Side-chain changes in a minibinder against a DUF1877 protein

The target is a DUF1877 domain-containing protein, with the sequence: MALTQQFARITPEYLEHCRATAADSPGAAPDWDPPPEDRLDTDWAIWGLLRYCREAAADANLITLLDRAVSGDPGADVDFLDHVEIYDGFDGPPRLLTAAAVADIARALASVDLQSVLTDLPPTTEEAAAACGFGLGFNGDVRTYLVHHFTAMREFYDGAARHGHCVIVWTD

The starting minibinder has the sequence: ESYRERAIKKLARVIARYVSKEELEEFKRESETYRELGLYLGARAGLPQLAIDFFSDEELRRVYEILRRQ

Here is the predicted structure of the unmutated complex.
């Protein structure tokens, strides 16, 4: 599916390499090529989980955590990453989470009891999909879909934190 | 061009793979707002409601105009 949530975990040194390369190259190309194992696509799952959490009036700290994990932090100078080699445009340019931010997010994600969070998820696929903003015709089990992608994201952030990586997020 | 302009063009390209001109005009006739039209077009293209929620009513009107000219 197009227009999905994307993540890359990279070293701060690699980020600076991309910045320097973009500054020195025709067309401002950053020479962006993170390995597949350091990329993640969570489809629409985390955004759906956010919709459900907001509707259910979940803990504000959880909502802030999930939003930060998919939206990144404001104010970082990573405009050089707004390039067709990385991203061809939806909802905003790529955003950064520093290694320190990643460590905080990873620790917080590790403490989330997702089963407890999903207690009030409606039992039918149609109702659950509506609660998450997926719309009619969602195929499969919504709970399984949310758990799968949240678990992948938690593991992704844990790996990034263990290696001192920063994370770049965008929708594409 | 702005990231919003790119997003509008990208949504139009995705929708165009799944929606014929005849279907586009049928959905247009059935819709009271461009938001409603966008939801019909998105669903036809396999996009969740969330994808359409990222766009304003004016941006969805512009998506329709791109699709209509094709």
């Amino acid at each position: 599916m197009a227009l999905t949530q994307q993540f890359a975990r990279i070293t701060p040194e690699y980020l600076e390499h991309c910045r320097a390369t973009a500054a020195d190259s025709p067309g401002a190309a950053p020479d962006w090529d993170p390995p597949p194992e350091d990329r993640l696509d969570t489809d629409w799952a985390i955004w759906g989980l956010l919709r459900y959490c907001r509707e259910a009036a979940a803990d504000a700290n959880l909502i802030t955590l999930l939003d930060r994990a998919v939206s990144g932090d404001p104010g970082a100078d990573v405009d050089f990453l707004d390039h067709v080699e990385i991203y061809d445009g939806f909802d905003g340019p790529p955003r950064l989470l520093t290694a320190a931010a990643v460590a905080d997010i990873a620790r917080a994600l590790a403490s989330v009891d997702l089963q407890s969070v999903l207690t009030d998820l409606p039992p039918t696929t149609e109702e659950a999909a509506a609660a998450c903003g997926f719309g009619l015709g969602f195929n499969g089990d919504v709970r399984t879909y949310l758990v799968h992608h949240f678990t992948a994201m938690r593991e992704f952030y844990d790996g990034a934190a263990r290696h001192g990586h920063c994370v770049i997020v965008w929708t594409d | 061009e702005s990231y919003r302009e790119r997003a509008i063009k990208k949504l139009a390209r995705v929708i165009a793979r799944y929606v014929s001109k005849e279907e586009l005009e049928e959905f247009k006739r059935e819709s009271e707002t461009y938001r409603e039209l966008g939801l019909y077009l998105g669903a036809r293209a396999g996009l969740p409601q969330l994808a359409i929620d990222f766009f304003s009513d004016e941006e969805l009107r512009r998506v329709y105009e791109i699709l209509r000219r094709q």

However plausible they look, the structures and binding effects described here are computed, not measured.

The first mutant is L50→I. In the binder's fourth helix, L50 rests against target W44, W47, R51, G133 and F134 and forms a backbone hydrogen bond with G133. Introducing L50→I into the binder keeps its predicted affinity about the same. Isoleucine retains all these contacts, although binder F54 loses touch with target D91. The site seems to accept either shape of a hydrophobic side chain this size. The starting design remains the running best.

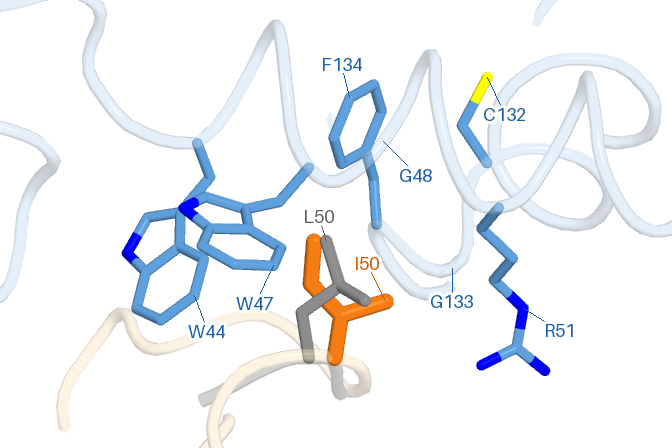
L50→I, with the old side chain in gray, the new one in orange, and target residues including W44, W47, R51 and F134 in blue. These views use one predicted model apiece and draw its polar contacts as dashes; only those that persist from model to model count as bonds in the text.

In the binder's first helix, A7→H replaces an alanine that touches target F90. The change is predicted to be binding-neutral. Histidine keeps the F90 contact, reaches target D91, and hydrogen-bonds to the backbone of D91 and G92. These bonds may only repay the cost of taking polar groups out of water. Alanine stays.

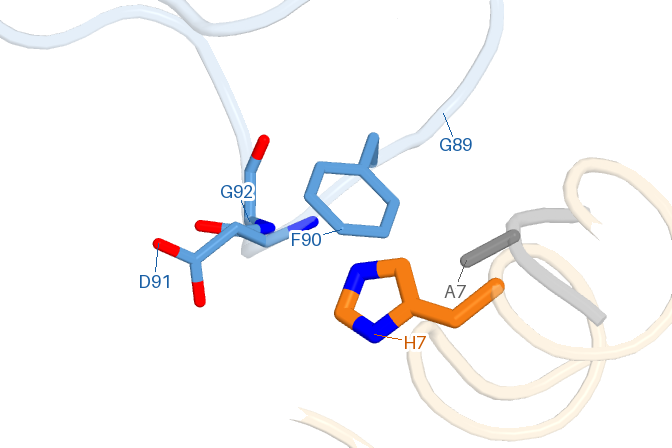
A7→H beside target G89, F90, D91 and G92.

F55→M alters a binder loop residue that also lies against target F90. When this mutant is modeled, the complex is destabilized. Methionine still reaches F90, while binder P48 loses its contact with target M1. A rigid aromatic ring probably makes a better partner for F90 than a flexible chain does, and F55 is retained.

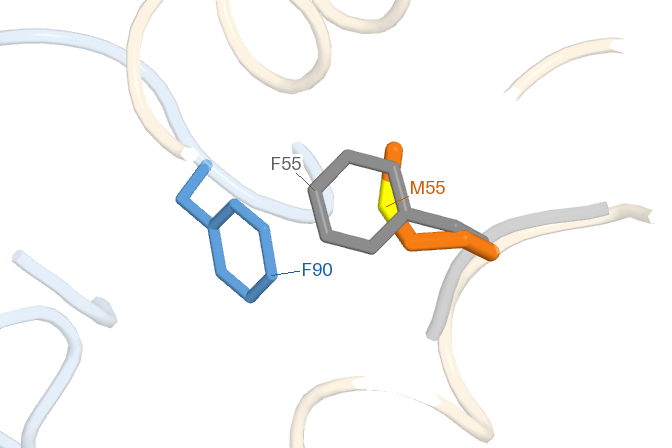
F55→M next to target F90.

The next change, Y18→R, falls at a position in the first helix with no lasting contact to the target. Where it is made, the binder's predicted affinity climbs. Arginine makes no lasting contact either, and binder P48 again loses target M1, so the contacts do not explain the gain. An effect on the binder's own helix or overall charge is possible. This mutant becomes the running best.

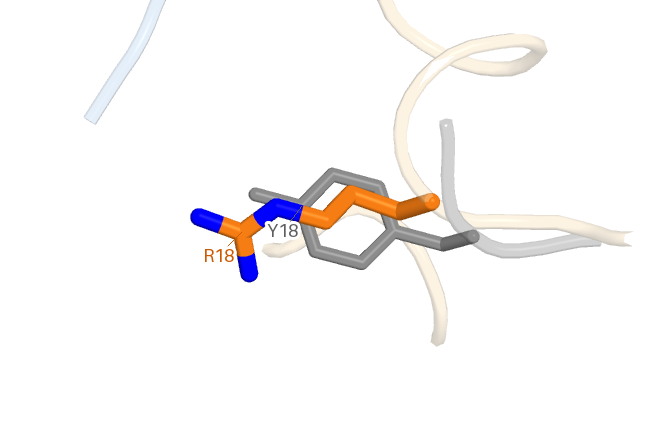
Y18→R, with no target residue near enough to be drawn.

I8→K changes another residue of the first helix that has no steady partner on the target. Its predicted effect on binding is strongly detrimental, and the mutant cannot be placed on the target with confidence. Isoleucine may help hold the binder's helices together, a job for which a charged lysine is poorly suited. I8 is kept.

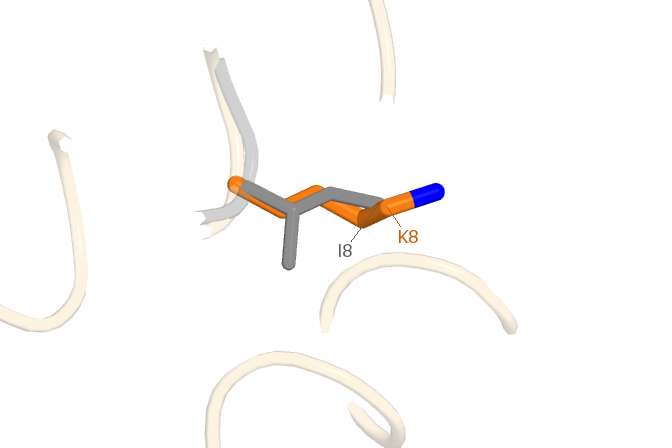
I8→K laid onto the running best's pose, with no target residue in drawing range.

A51→I enlarges a residue of the fourth helix that touches target W44. If this change is made, binding is predicted to be better. Isoleucine contacts target L3 and W47 in place of W44. Binder L50 also leaves W44, and binder Q49 gains a backbone hydrogen bond to target F134. The branched side chain seems to fill hydrophobic space that alanine leaves empty. I51 joins R18 in the running best.

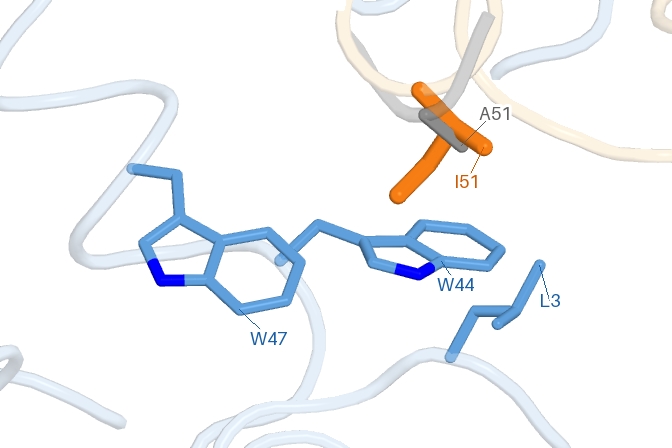
A51→I among target L3, W44 and W47.

Q49→H acts on a residue of the same helix whose backbone now hydrogen-bonds to target G133 and F134. Introducing it into the binder lowers the predicted affinity. Histidine keeps the G133 bond and touches target G135, but the F134 bond is gone. The ring may shift the backbone out of register with this target loop, which shows how a side chain could matter even where the main chain makes the bonds. Glutamine stays.

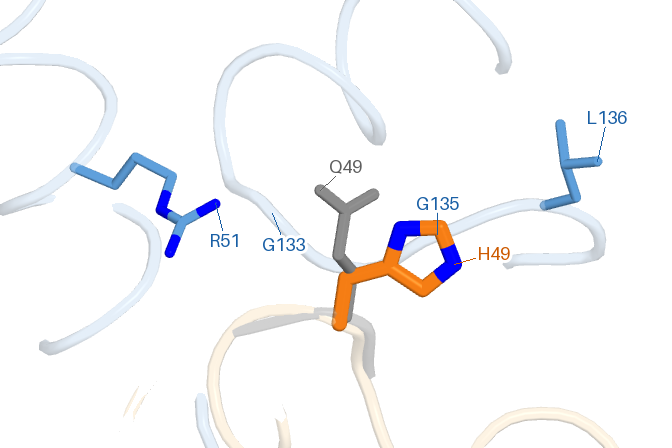
Q49→H near target R51, G133, G135 and L136.

L50→A shortens the binder leucine, which in the running best lies against target W47, G133 and F134 and bonds to the G133 backbone. The change is a large predicted loss for binding. Alanine only grazes G133, and binder Q49 loses its bond to target F134. Since isoleucine was tolerated here, the likely requirement is enough hydrophobic bulk to reach the target's aromatic rings. The running best keeps L50.

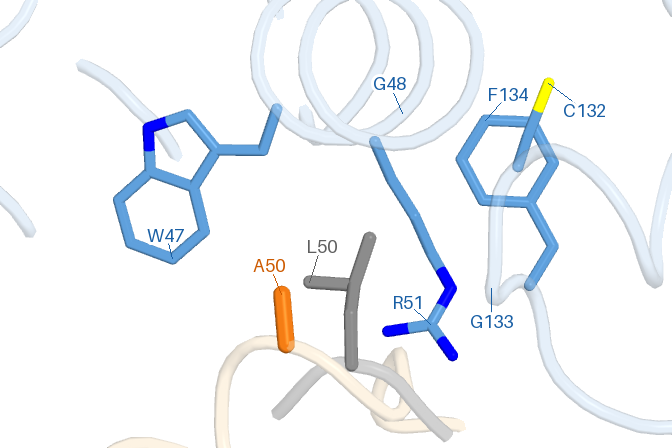
L50→A, with target W47, R51, G133 and F134 around it.

I51→L swaps the binder residue touching target L3 and W47 for its isomer. When this mutant is modeled, the complex is severely destabilized, and no reliable binding arrangement emerges. Leucine branches one carbon farther from the backbone, and may put its bulk where there is no room, a problem that the small alanine would not have. With no trustworthy structure this remains a guess. I51 is retained.

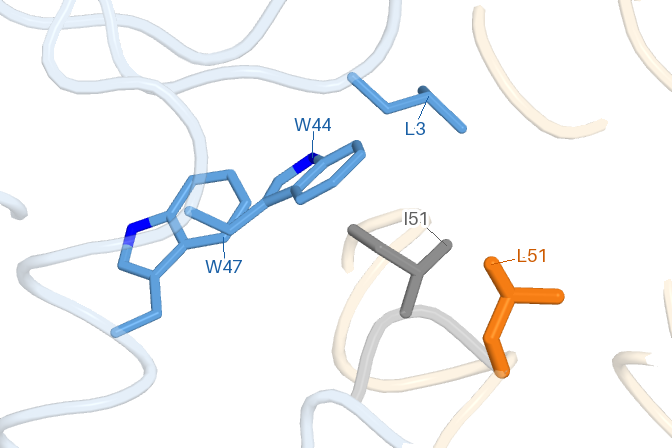
I51→L laid onto the running best's pose, beside target L3, W44 and W47.

Back in the first helix, K10→V replaces a lysine that lies along target L3 and D88 and forms a salt bridge with target D172. Where this change is made, the predicted affinity falls sharply, and the binder's position on the target becomes uncertain. Valine is short and uncharged, so it presumably cannot reach or complement the aspartates. Lysine stays.

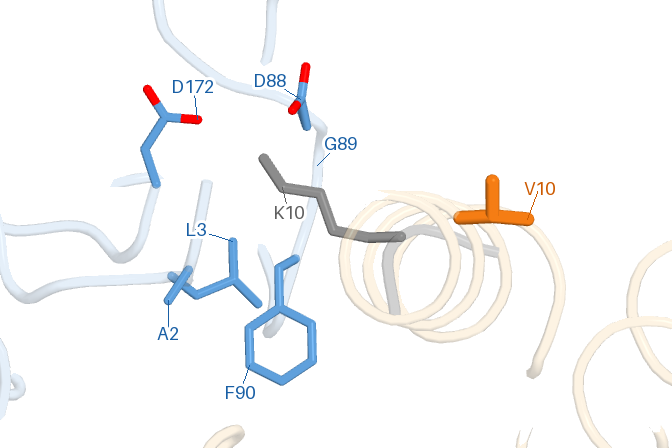
K10→V facing target L3, D88, F90 and D172.

F54→Y adds a hydroxyl to a ring in the binder's fourth helix that touches target F90 and D91. The predicted effect on binding is favorable. Tyrosine preserves both contacts and adds a hydrogen bond to D91. A ring with a polar tip plausibly suits a spot where an aromatic and an acidic residue sit side by side, though the bond need not be the whole explanation. Y54 is carried into the running best.

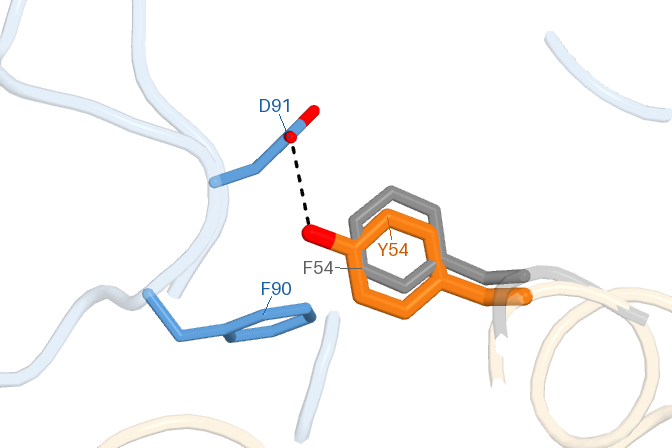
F54→Y against target F90 and D91.

P48→H changes the binder loop residue just before the fourth helix, where proline rests against target W44 and F134. If it is made, binding is expected to be much poorer. Yet histidine keeps both contacts, adds target F138 and hydrogen-bonds to the F134 backbone, while binder I51 gains a contact with W44. The contacts therefore do not explain the loss. Proline's rigidity may be needed to shape the turn into the helix, and P48 is kept.

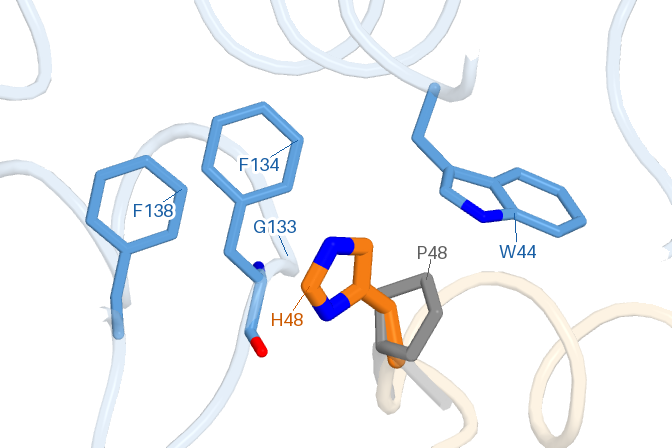
P48→H with target W44, G133, F134 and F138.

K10→P returns to the binder lysine, which in the current running best touches target L3 and D88 and forms salt bridges with both D88 and D172. Introducing proline greatly lowers the predicted affinity. It touches only target F90, and binder Y3 moves from target D82 to D77 and D91. As with valine, the loss of a long, positively charged side chain is the likely cause, and proline may also distort the helix. The mutant is set aside.

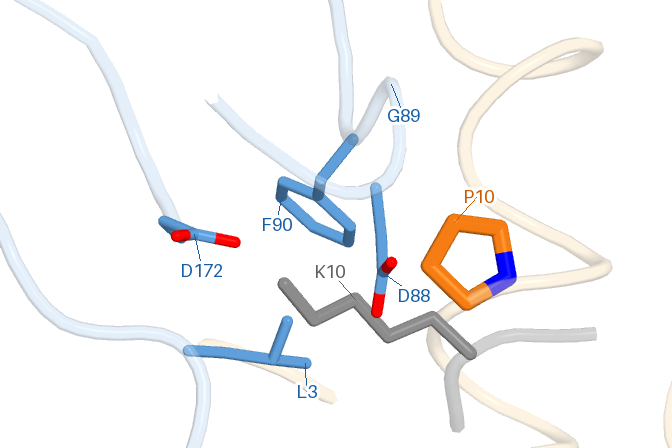
K10→P near target L3, D88, F90 and D172.

Y54→M replaces the binder tyrosine that contacts target F90 and hydrogen-bonds to target D91. The change is predicted to be roughly binding-neutral. Methionine touches only F90, so neither the ring nor the D91 bond appears essential. Its flexible chain may fit F90 well enough to compensate, but the contacts do not show why it matches tyrosine when phenylalanine falls short. The running best keeps Y54.

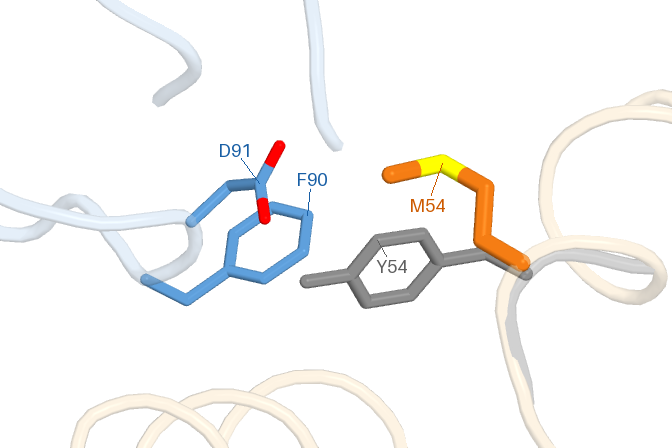
Y54→M alongside target F90 and D91.

L50→G removes the binder side chain that meets target W47, G133 and F134. When this mutant is modeled, the complex is greatly destabilized. Glycine makes only glancing contact with target R51 and G133, and the backbone bond to G133 is lost. As with alanine, the hydrophobic site is probably left unfilled, and glycine may loosen the helix as well. Leucine stays.

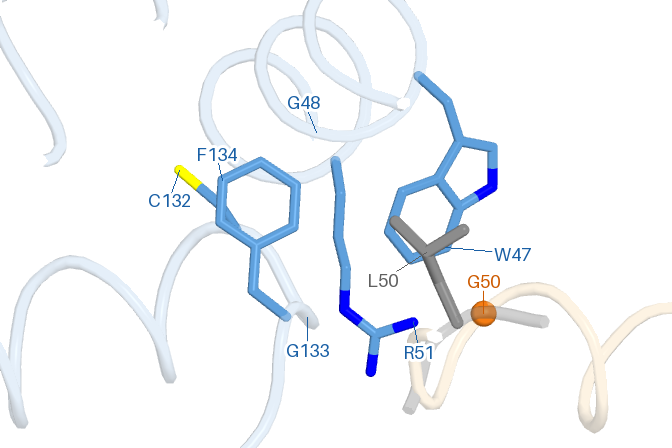
L50→G amid target W47, R51, G133 and F134.

P48→E puts an acidic residue in place of the binder proline lying against target W44 and F134. Where this change is made, the predicted affinity drops steeply. Glutamate loses both contacts and merely brushes target G135. A charge is a poor match for these rings, but histidine also fared badly while still touching them, so the shared cause may be the loss of proline's compact, rigid shape. P48 is retained.

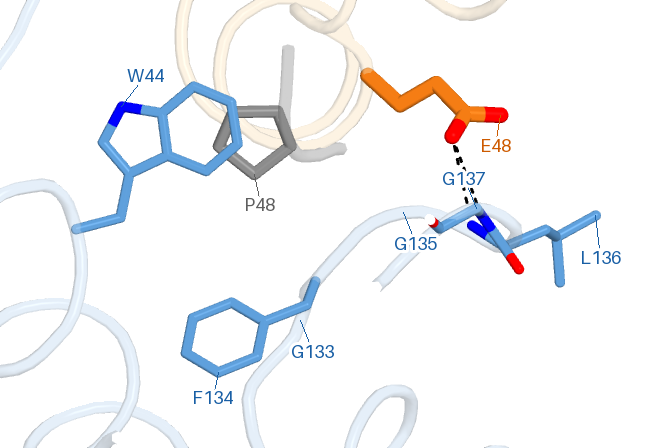
P48→E near target W44, F134 and G135.

The best design overall carries Y18→R/A51→I/F54→Y. It is predicted to bind far better than the starting design, and its interface is modeled with confidence. Its sequence is: ESYRERAIKKLARVIARRVSKEELEEFKRESETYRELGLYLGARAGLPQLIIDYFSDEELRRVYEILRRQ

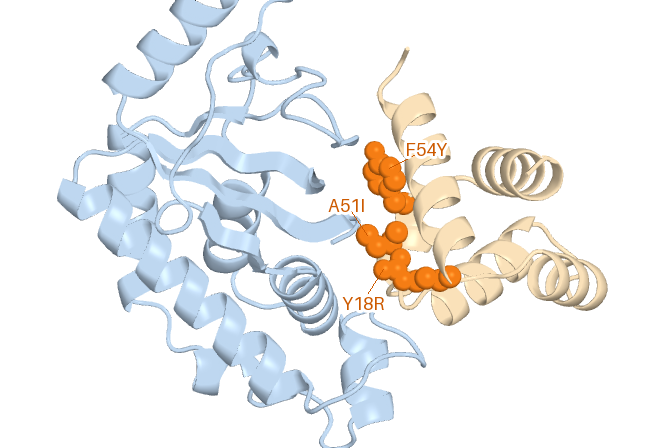
The final complex, with the target in pale blue, the binder in pale orange, and the side chains that differ from the start as orange spheres.

For this target, the predictions favor a closely fitted hydrophobic cluster at the start of the binder's fourth helix. They favor proline at binder position 48 against target W44 and F134, leucine or isoleucine at 50 against W47 and F134, and isoleucine at 51 against L3 and W47. Glutamine is preferred to histidine at 49, where the backbone pairs with target G133 and F134. Around target F90, they favor tyrosine or methionine at binder position 54 and phenylalanine over methionine at 55, while alanine and histidine serve about equally at 7.

The predictions also favor positive charge facing the target's aspartates, with lysine at binder position 10 bridging D88 and D172. In the final model, binder R6 and R13 pair with target D82 and D88, binder D53 pairs with target R51, binder Y3 hydrogen-bonds to target D82, and binder L47 touches target L3, although none of these five positions was varied. Away from the interface, arginine is favored at binder position 18 and isoleucine at 8.

The changes to avoid, on these predictions, are shrinking binder residue 50, placing leucine at 51, giving up the proline at 48 or the lysine at 10, and putting lysine at 8. Added contacts alone are a poor guide, since histidine makes more of them at both 7 and 48 and improves predicted binding at neither.